Biochemist: The target is thymidylate kinase: MQGKFIVFEGIDKAGKRTQAKMLCSHLRKKGLNVIYTEEPSPKNEIGKFIKQWLSGKFEIESGEAITLLYAADRFEHLKREIEPALEKGTHVICDRYFYSTIAYESAIFGVSQEWIRKMHEKARKPDLVIFIDISPEISLARKRERPDDRLEKVELLKKVREAYLKLANEEKFFVLDGNRSKEEIFNDVKKILETLLMKR
The starting nanobody, numbered sequentially along its chain, is: QVQLQESGGGLVQAGGSLRLSCAASGSNVSIMVMGWYRQAPGKQRELVAVIRPAMTVYADSVKGRFTISRDNAKNTVYLQMDSLRPEDTAVYYCNARRYPPSEEDYWGQGTQVTVSS

Co-folded model of the target and the binder:
Amino acid sequence: MQGKFIVFEGIDKAGKRTQAKMLCSHLRKKGLNVIYTEEPSPKNEIGKFIKQWLSGKFEIESGEAITLLYAADRFEHLKREIEPALEKGTHVICDRYFYSTIAYESAIFGVSQEWIRKMHEKARKPDLVIFIDISPEISLARKRERPDDRLEKVELLKKVREAYLKLANEEKFFVLDGNRSKEEIFNDVKKILETLLMKR
Amino acid sequence: QVQLQESGGGLVQAGGSLRLSCAASGSNVSIMVMGWYRQAPGKQRELVAVIRPAMTVYADSVKGRFTISRDNAKNTVYLQMDSLRPEDTAVYYCNARRYPPSEEDYWGQGTQVTVSS
């Protein structure tokens, strides 16, 4: 039986990594084989190239070019890590997937969401997506942002969050309130995963 | 190195209009986060408007009266200021930031806008 492909989504500082790692720990304690992974992938050269761009090492003018780079990293990530693990019955918990690309690259660069979806038509669909929802204000409070650019950052993150909420409705994500303690959020994560995995 | 030069400030009567310009060099305005900020005497600097590749943002106090725009061929960002009020009197600064964010902003020297009643 194949492993389950579980994706966490959310805006910056929503708590995705924390919850994903807590879930990995929990499932391992239950005797299940599970891996944690993330995108952009730190393990392949395309993902490393994207991370250099994110750190400001060079400029790329085309939002389409950046979007294609994210997609290229993702297909390598699927081929080299995600799909082999799932085939062996190992569960995969992934921090971000192509829904991040839809939400962020459309908001930042105006890249067509329909085009991004078409680009991913051959991408493995997750068995479960958990969207951890926080307001832009909470996200920025968890970052130490400068006060004089706060309004602009709030408006950008509102646009990203709106895209995620639309995706959540269309793709039937589980939506969790991220303005709670990590333990409270994780209790809901456990309930969702027990439903998915306890049908044995 | 990004350099910014503002122009177009001056004295204008209330109800009038001004167009500020910010000429950039060292990077393309089309890929930068470009903005106008202002500082009136005795007040903290505040955001007026920001233009990103796919959106614009305005302070509530200027919505409907001010328009930020850019001309990629001239590598220049504009602030069209209509229906000016005395409370719009300030030094206006052009600001540029890279995307993805880097360690520093770039600032122009400022241009004075004075709105008389």
Where do they meet?

Structural biologist: On a largely helical surface, where hydrophobic Trp53, Leu54, Ile108 and Phe109 accompany acidic Glu59, Glu61 and Glu152. Structures and outcomes alike are computed, with no assay behind them. Each variant is compared with the best design so far, the parent sequence.

Biochemist: Would you expect N28T+D105S to loosen the binder's hold?

Structural biologist: Yes, the predicted hold loosens. In CDR1, Asn28 hydrogen-bonds to target Glu61, which threonine only grazes. In CDR3, serine gives up Asp105's salt bridge to target Arg146. Either loss could matter.

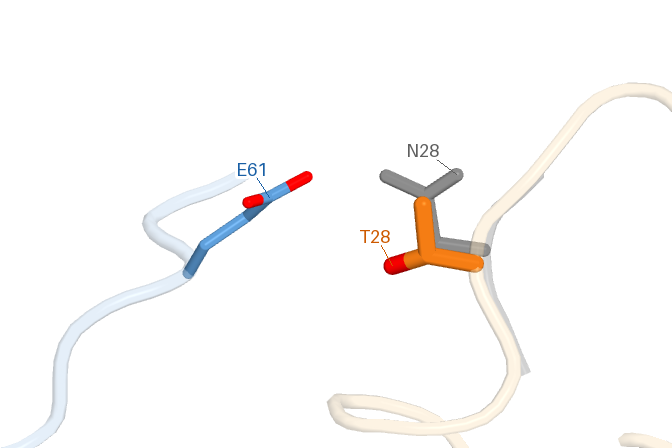
N28T near target Glu61, with the old side chain gray, the new one orange and target residues blue. Only one of the repeated predictions is pictured each time, with dashes for its possible hydrogen bonds; the text goes by what most predictions agree on, which may be fewer bonds.

Biochemist: Tell me whether M55A+Y58R+D105N affects binding.

Structural biologist: It seems to: predicted binding weakens sharply, and no reliable complex emerges. Alanine shortens CDR2's Met55, which rests against target Glu155 and Leu156. But the peripheral Tyr58 and charged Asp105 change too, so the blame is unclear.

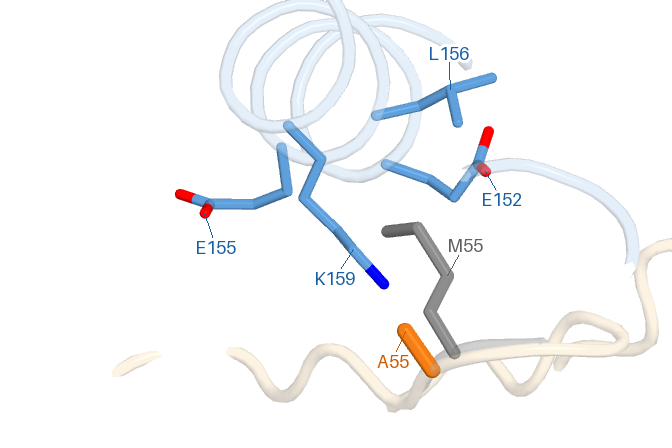
M55A with target Glu152, Glu155, Leu156 and Lys159.

Biochemist: Would M55L+R97G+D105A be a step backward?

Structural biologist: Yes, a long one in the model, which cannot place the binder with confidence. Leucine keeps position 55 hydrophobic, but glycine cannot make the salt bridges from CDR3's Arg97 to target Asp149 and Glu152, and Asp105's charge goes too.

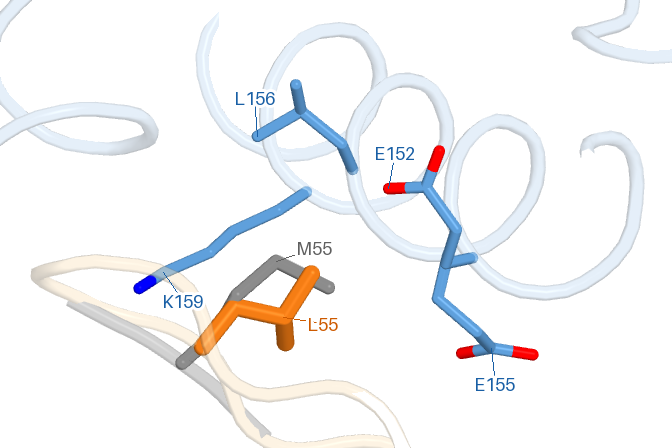
M55L with target Glu152, Glu155, Leu156 and Lys159.

Biochemist: Would you expect R97Y+P100K to loosen the hold?

Structural biologist: Yes, the modelled hold is far looser. Tyrosine hydrogen-bonds to target Glu152, but Arg97's salt bridges vanish, as does binder Arg52's to that glutamate. CDR3's Pro100 lies against target Trp53 and Leu54, whereas lysine keeps only Leu54. Charge pairing and hydrophobic packing both appear to suffer.

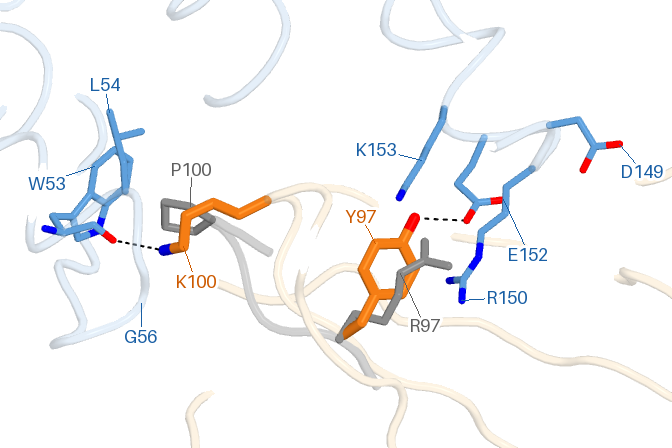
R97Y+P100K with target Trp53, Leu54, Asp149 and Glu152.

Biochemist: Tell me whether V29E+S30G+D105H affects binding.

Structural biologist: It seems to: predicted binding improves, so this becomes the parent sequence. CDR1 positions 29 and 30 previously make no lasting contact. Now Glu29 touches target Glu59, and Gly30's backbone hydrogen-bonds to target Glu61, perhaps helped by glycine's flexibility. His105 trades the bridge to target Arg146 for a hydrogen bond to Asp149. No mutation can be credited alone.

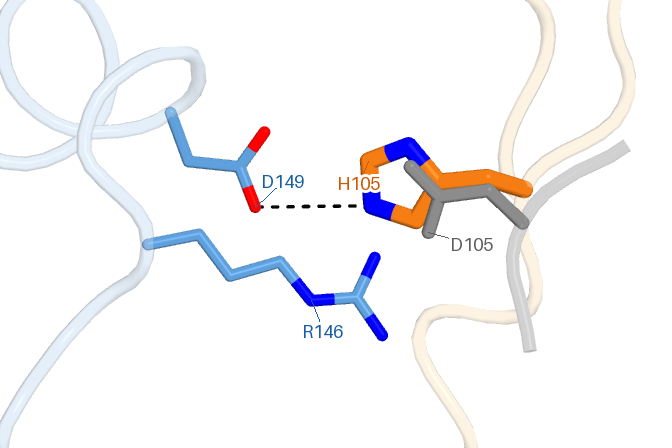
D105H with target Arg146 and Asp149.

Biochemist: Would S102E be a step backward?

Structural biologist: No, a predicted step forward, and we keep it. CDR3's Ser102 has no stable partner, while glutamate lies along target Lys153 and forms a salt bridge with it. That apparently outweighs repulsion from target Glu152 nearby.

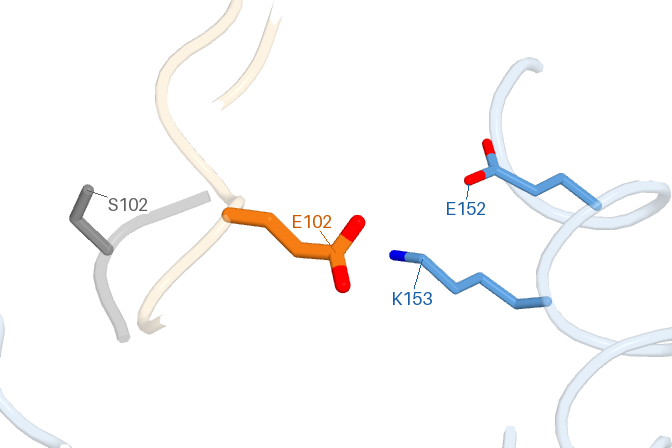
S102E near target Glu152 and Lys153, with the old binder laid onto the new pose.

Biochemist: Would you expect G30A+P53V+M55K to loosen the hold?

Structural biologist: Yes, greatly, in a prediction that yields no trustworthy arrangement. Lysine replaces Met55, which now also touches target Lys159, so like charges might repel. Losing Gly30's flexibility or Pro53's rigidity could also reshape the binder's loops.

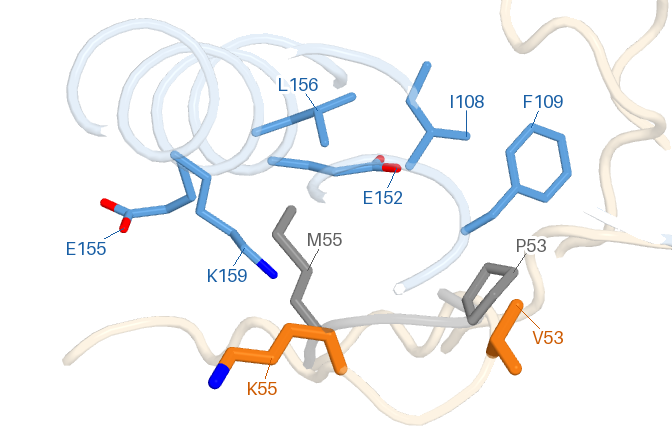
M55K and P53V laid onto the parent's pose, near target Ile108, Phe109, Leu156 and Lys159.

Biochemist: Tell me whether G30N+Y99L affects binding.

Structural biologist: It seems to: computed binding is much weaker, with the binder's position uncertain. CDR3's Tyr99 nestles against target Trp53, Ile108 and Phe109, and leucine may be too small to replace its ring. Asparagine could also disturb Gly30's backbone bond to target Glu61.

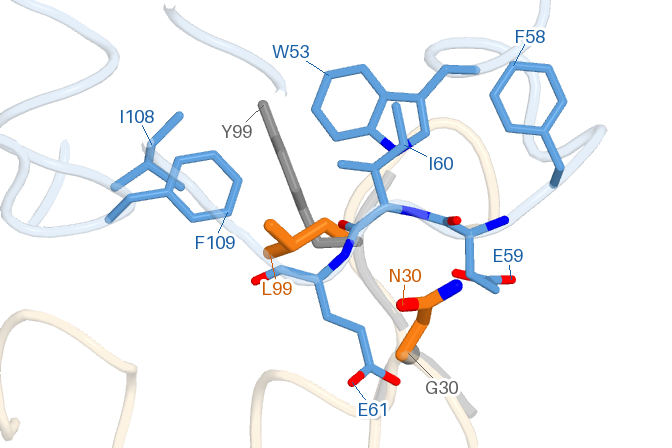
Y99L and G30N laid onto the parent's pose, near target Trp53, Glu61, Ile108 and Phe109.

Biochemist: Would Y99H+P100R be a step backward?

Structural biologist: Yes, predicted binding worsens severely, again without a dependable complex. Tyr99 and Pro100 together cover the hydrophobic patch around target Trp53, which a smaller, polar ring and a charged chain probably suit poorly.

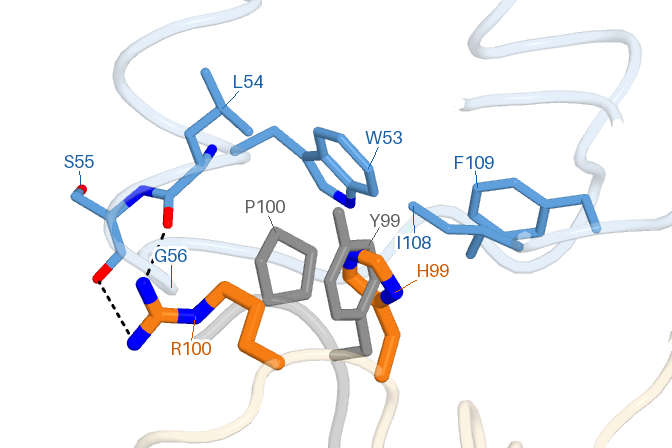
Y99H+P100R with target Trp53, Leu54, Ile108 and Phe109.

Biochemist: Would you expect Y58Q+P100Y to loosen the hold?

Structural biologist: Yes, it loosens in the model. Position 58 only brushes target Leu151 either way. Tyr100 keeps proline's contacts with target Trp53 and Leu54, but neighboring Tyr99 loses target Phe109 and Pro101 loses target Ser55, suggesting that CDR3 shifts.

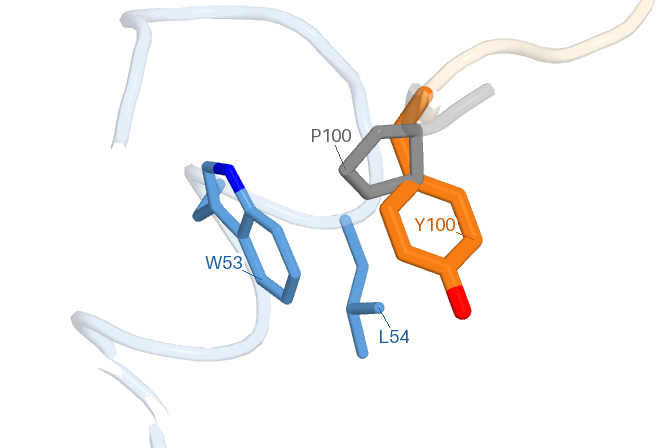
P100Y with target Trp53 and Leu54.

Biochemist: Tell me whether G30S+R98Y affects binding.

Structural biologist: It seems to: predicted binding weakens greatly. Ser30 keeps the backbone bond to target Glu61 and adds side-chain hydrogen bonding. However, CDR3's Arg98 forms a salt bridge with target Glu59, which tyrosine merely leans on, and binder Glu29 now sits near that same acid. The lost positive charge is the likelier cause, though it isn't isolated.

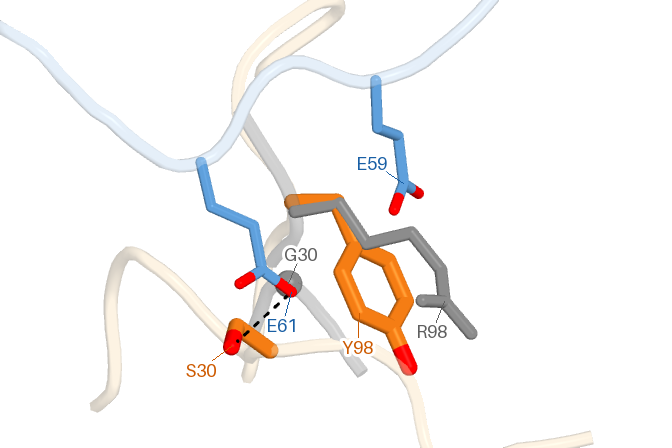
G30S+R98Y near target Glu59 and Glu61, with the old binder laid onto the new pose.

Biochemist: Would T56I be a step backward?

Structural biologist: Yes, predicted binding worsens drastically, and the model finds no convincing placement. CDR2's Thr56 has no persistent contact with the target, so the contacts don't explain this.

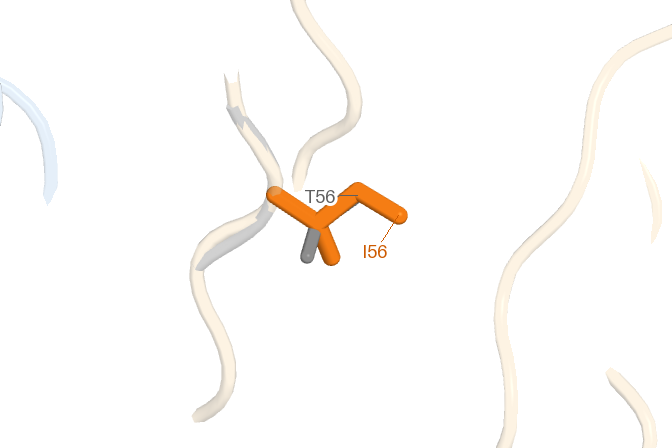
T56I laid onto the parent's pose, with no target residue close enough to draw.

Biochemist: Would you expect V33I+E103D to loosen the hold?

Structural biologist: No, the predicted hold tightens, giving a new parent sequence. CDR1's Ile33, like valine, only skims target Glu152, and the shorter Asp103 in CDR3 gives up a faint contact with target Arg146. The effect may be indirect: binder Met32 gains contact with target Glu61, and binder Arg97 no longer crowds the like-charged target Lys153.

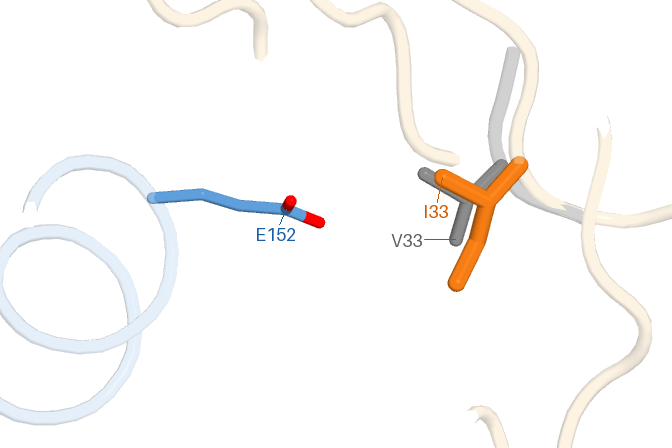
V33I with target Glu152.

Biochemist: Tell me whether V50N affects binding.

Structural biologist: It seems to: modelled binding weakens markedly. CDR2's Val50 sits against target Glu152, and asparagine keeps that contact while adding a hydrogen bond. The contacts alone don't explain the drop, though burying a polar amide may cost more than the bond repays.

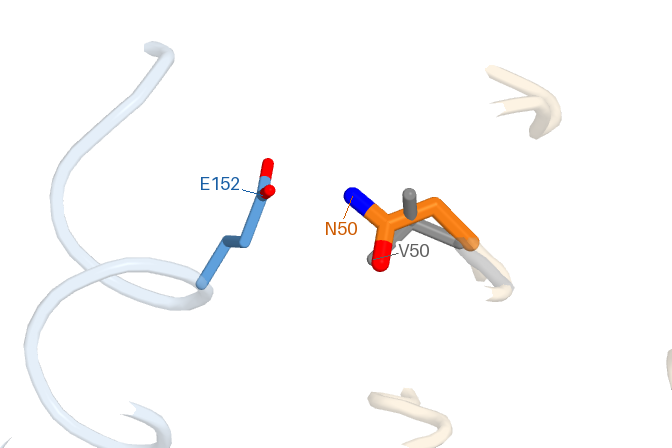
V50N with target Glu152.

Biochemist: Would V50A+P100V be a step backward?

Structural biologist: Yes, a large one by prediction. Alanine scarcely reaches target Glu152, where valine fits closely. Val100 still meets target Trp53 and Leu54, but binder Pro101 loses target Ser55. Thinner packing and a less rigid CDR3 could both contribute.

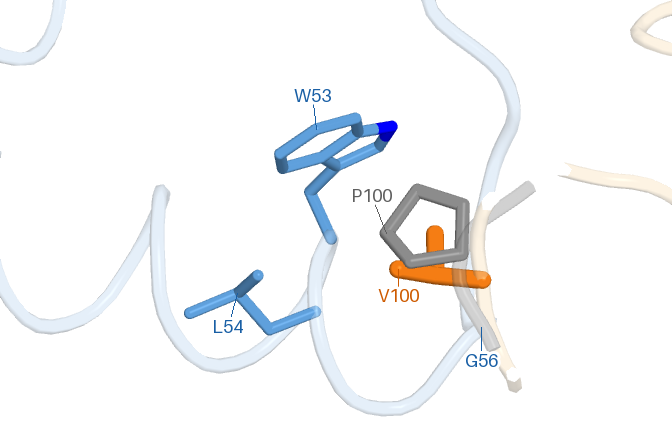
P100V with target Trp53, Leu54 and Gly56.

Biochemist: Would you expect E102L to loosen the hold?

Structural biologist: Yes, the computed hold loosens. Leucine settles against target Ser55 and Gly56, abandoning the salt bridge to Lys153. Glutamate outdoes both serine and leucine here, which suggests its charge is what counts.

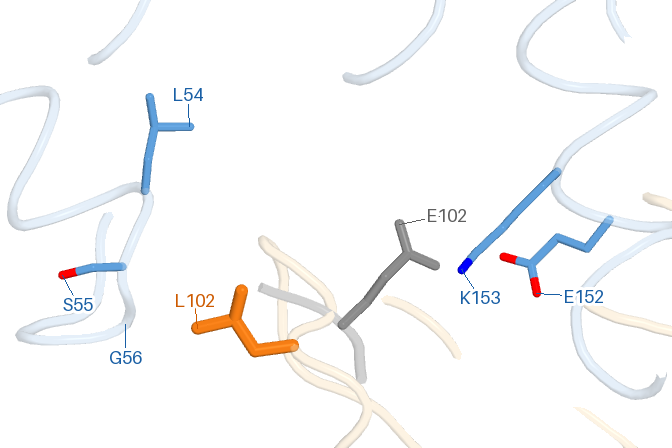
E102L with target Ser55, Gly56, Glu152 and Lys153.

Biochemist: Tell me whether P53A+Y58F+P101I affects binding.

Structural biologist: It seems to: predicted binding falls steeply, leaving no credible complex. In the parent sequence, Pro101 rests on target Ser55, while Pro53 and Tyr58 touch the target only lightly. Removing both prolines may relax CDR2 and CDR3, but the mutations can't be separated.

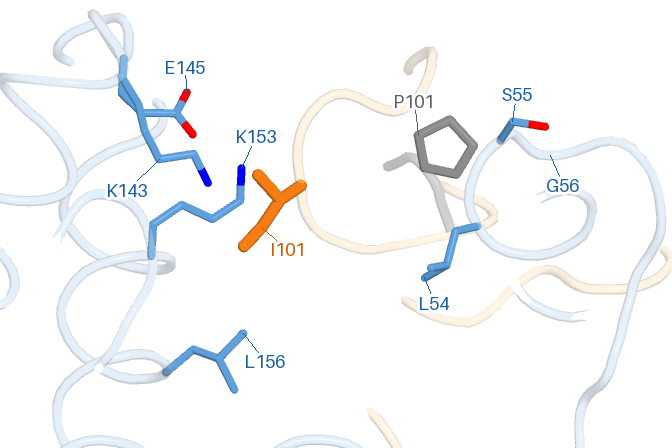
P101I laid onto the parent's pose, near target Leu54, Ser55, Gly56 and Lys153.

Biochemist: Which design comes out best?

Structural biologist: The one carrying V29E+S30G+V33I+S102E+E103D+D105H, predicted to bind far better than the start, with a confidently modelled interface: QVQLQESGGGLVQAGGSLRLSCAASGSNEGIMIMGWYRQAPGKQRELVAVIRPAMTVYADSVKGRFTISRDNAKNTVYLQMDSLRPEDTAVYYCNARRYPPEDEHYWGQGTQVTVSS

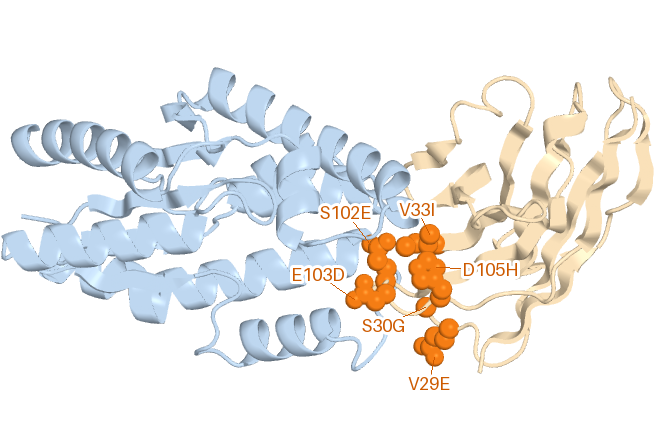
The final complex, target pale blue and binder pale orange, with side chains that differ from the start as orange spheres.

Biochemist: So what does this target want from a binder?

Structural biologist: The predictions favor hydrophobic packing flanked by matched charges. The binder's aromatic Tyr99 and rigid Pro100 cover the target's Trp53, Leu54, Ile108 and Phe109, with Pro101 alongside. Binder Val50, Met55 and Val57 supply nonpolar surface against the target's stretch from Leu151 to Lys159. Arginines at 52 and 97 pair with target Glu152, another at 98 with Glu59, and glutamate at 102 with Lys153. Binder Gly30 offers its backbone to target Glu61.

The predictions argue against asparagine at 50, isoleucine at 56 and leucine at 102, each tested alone. Replacing the prolines, Met55, Tyr99, Arg97 or Arg98 also fares badly, though only combined mutations support that. An added hydrogen bond does not guarantee better predicted binding.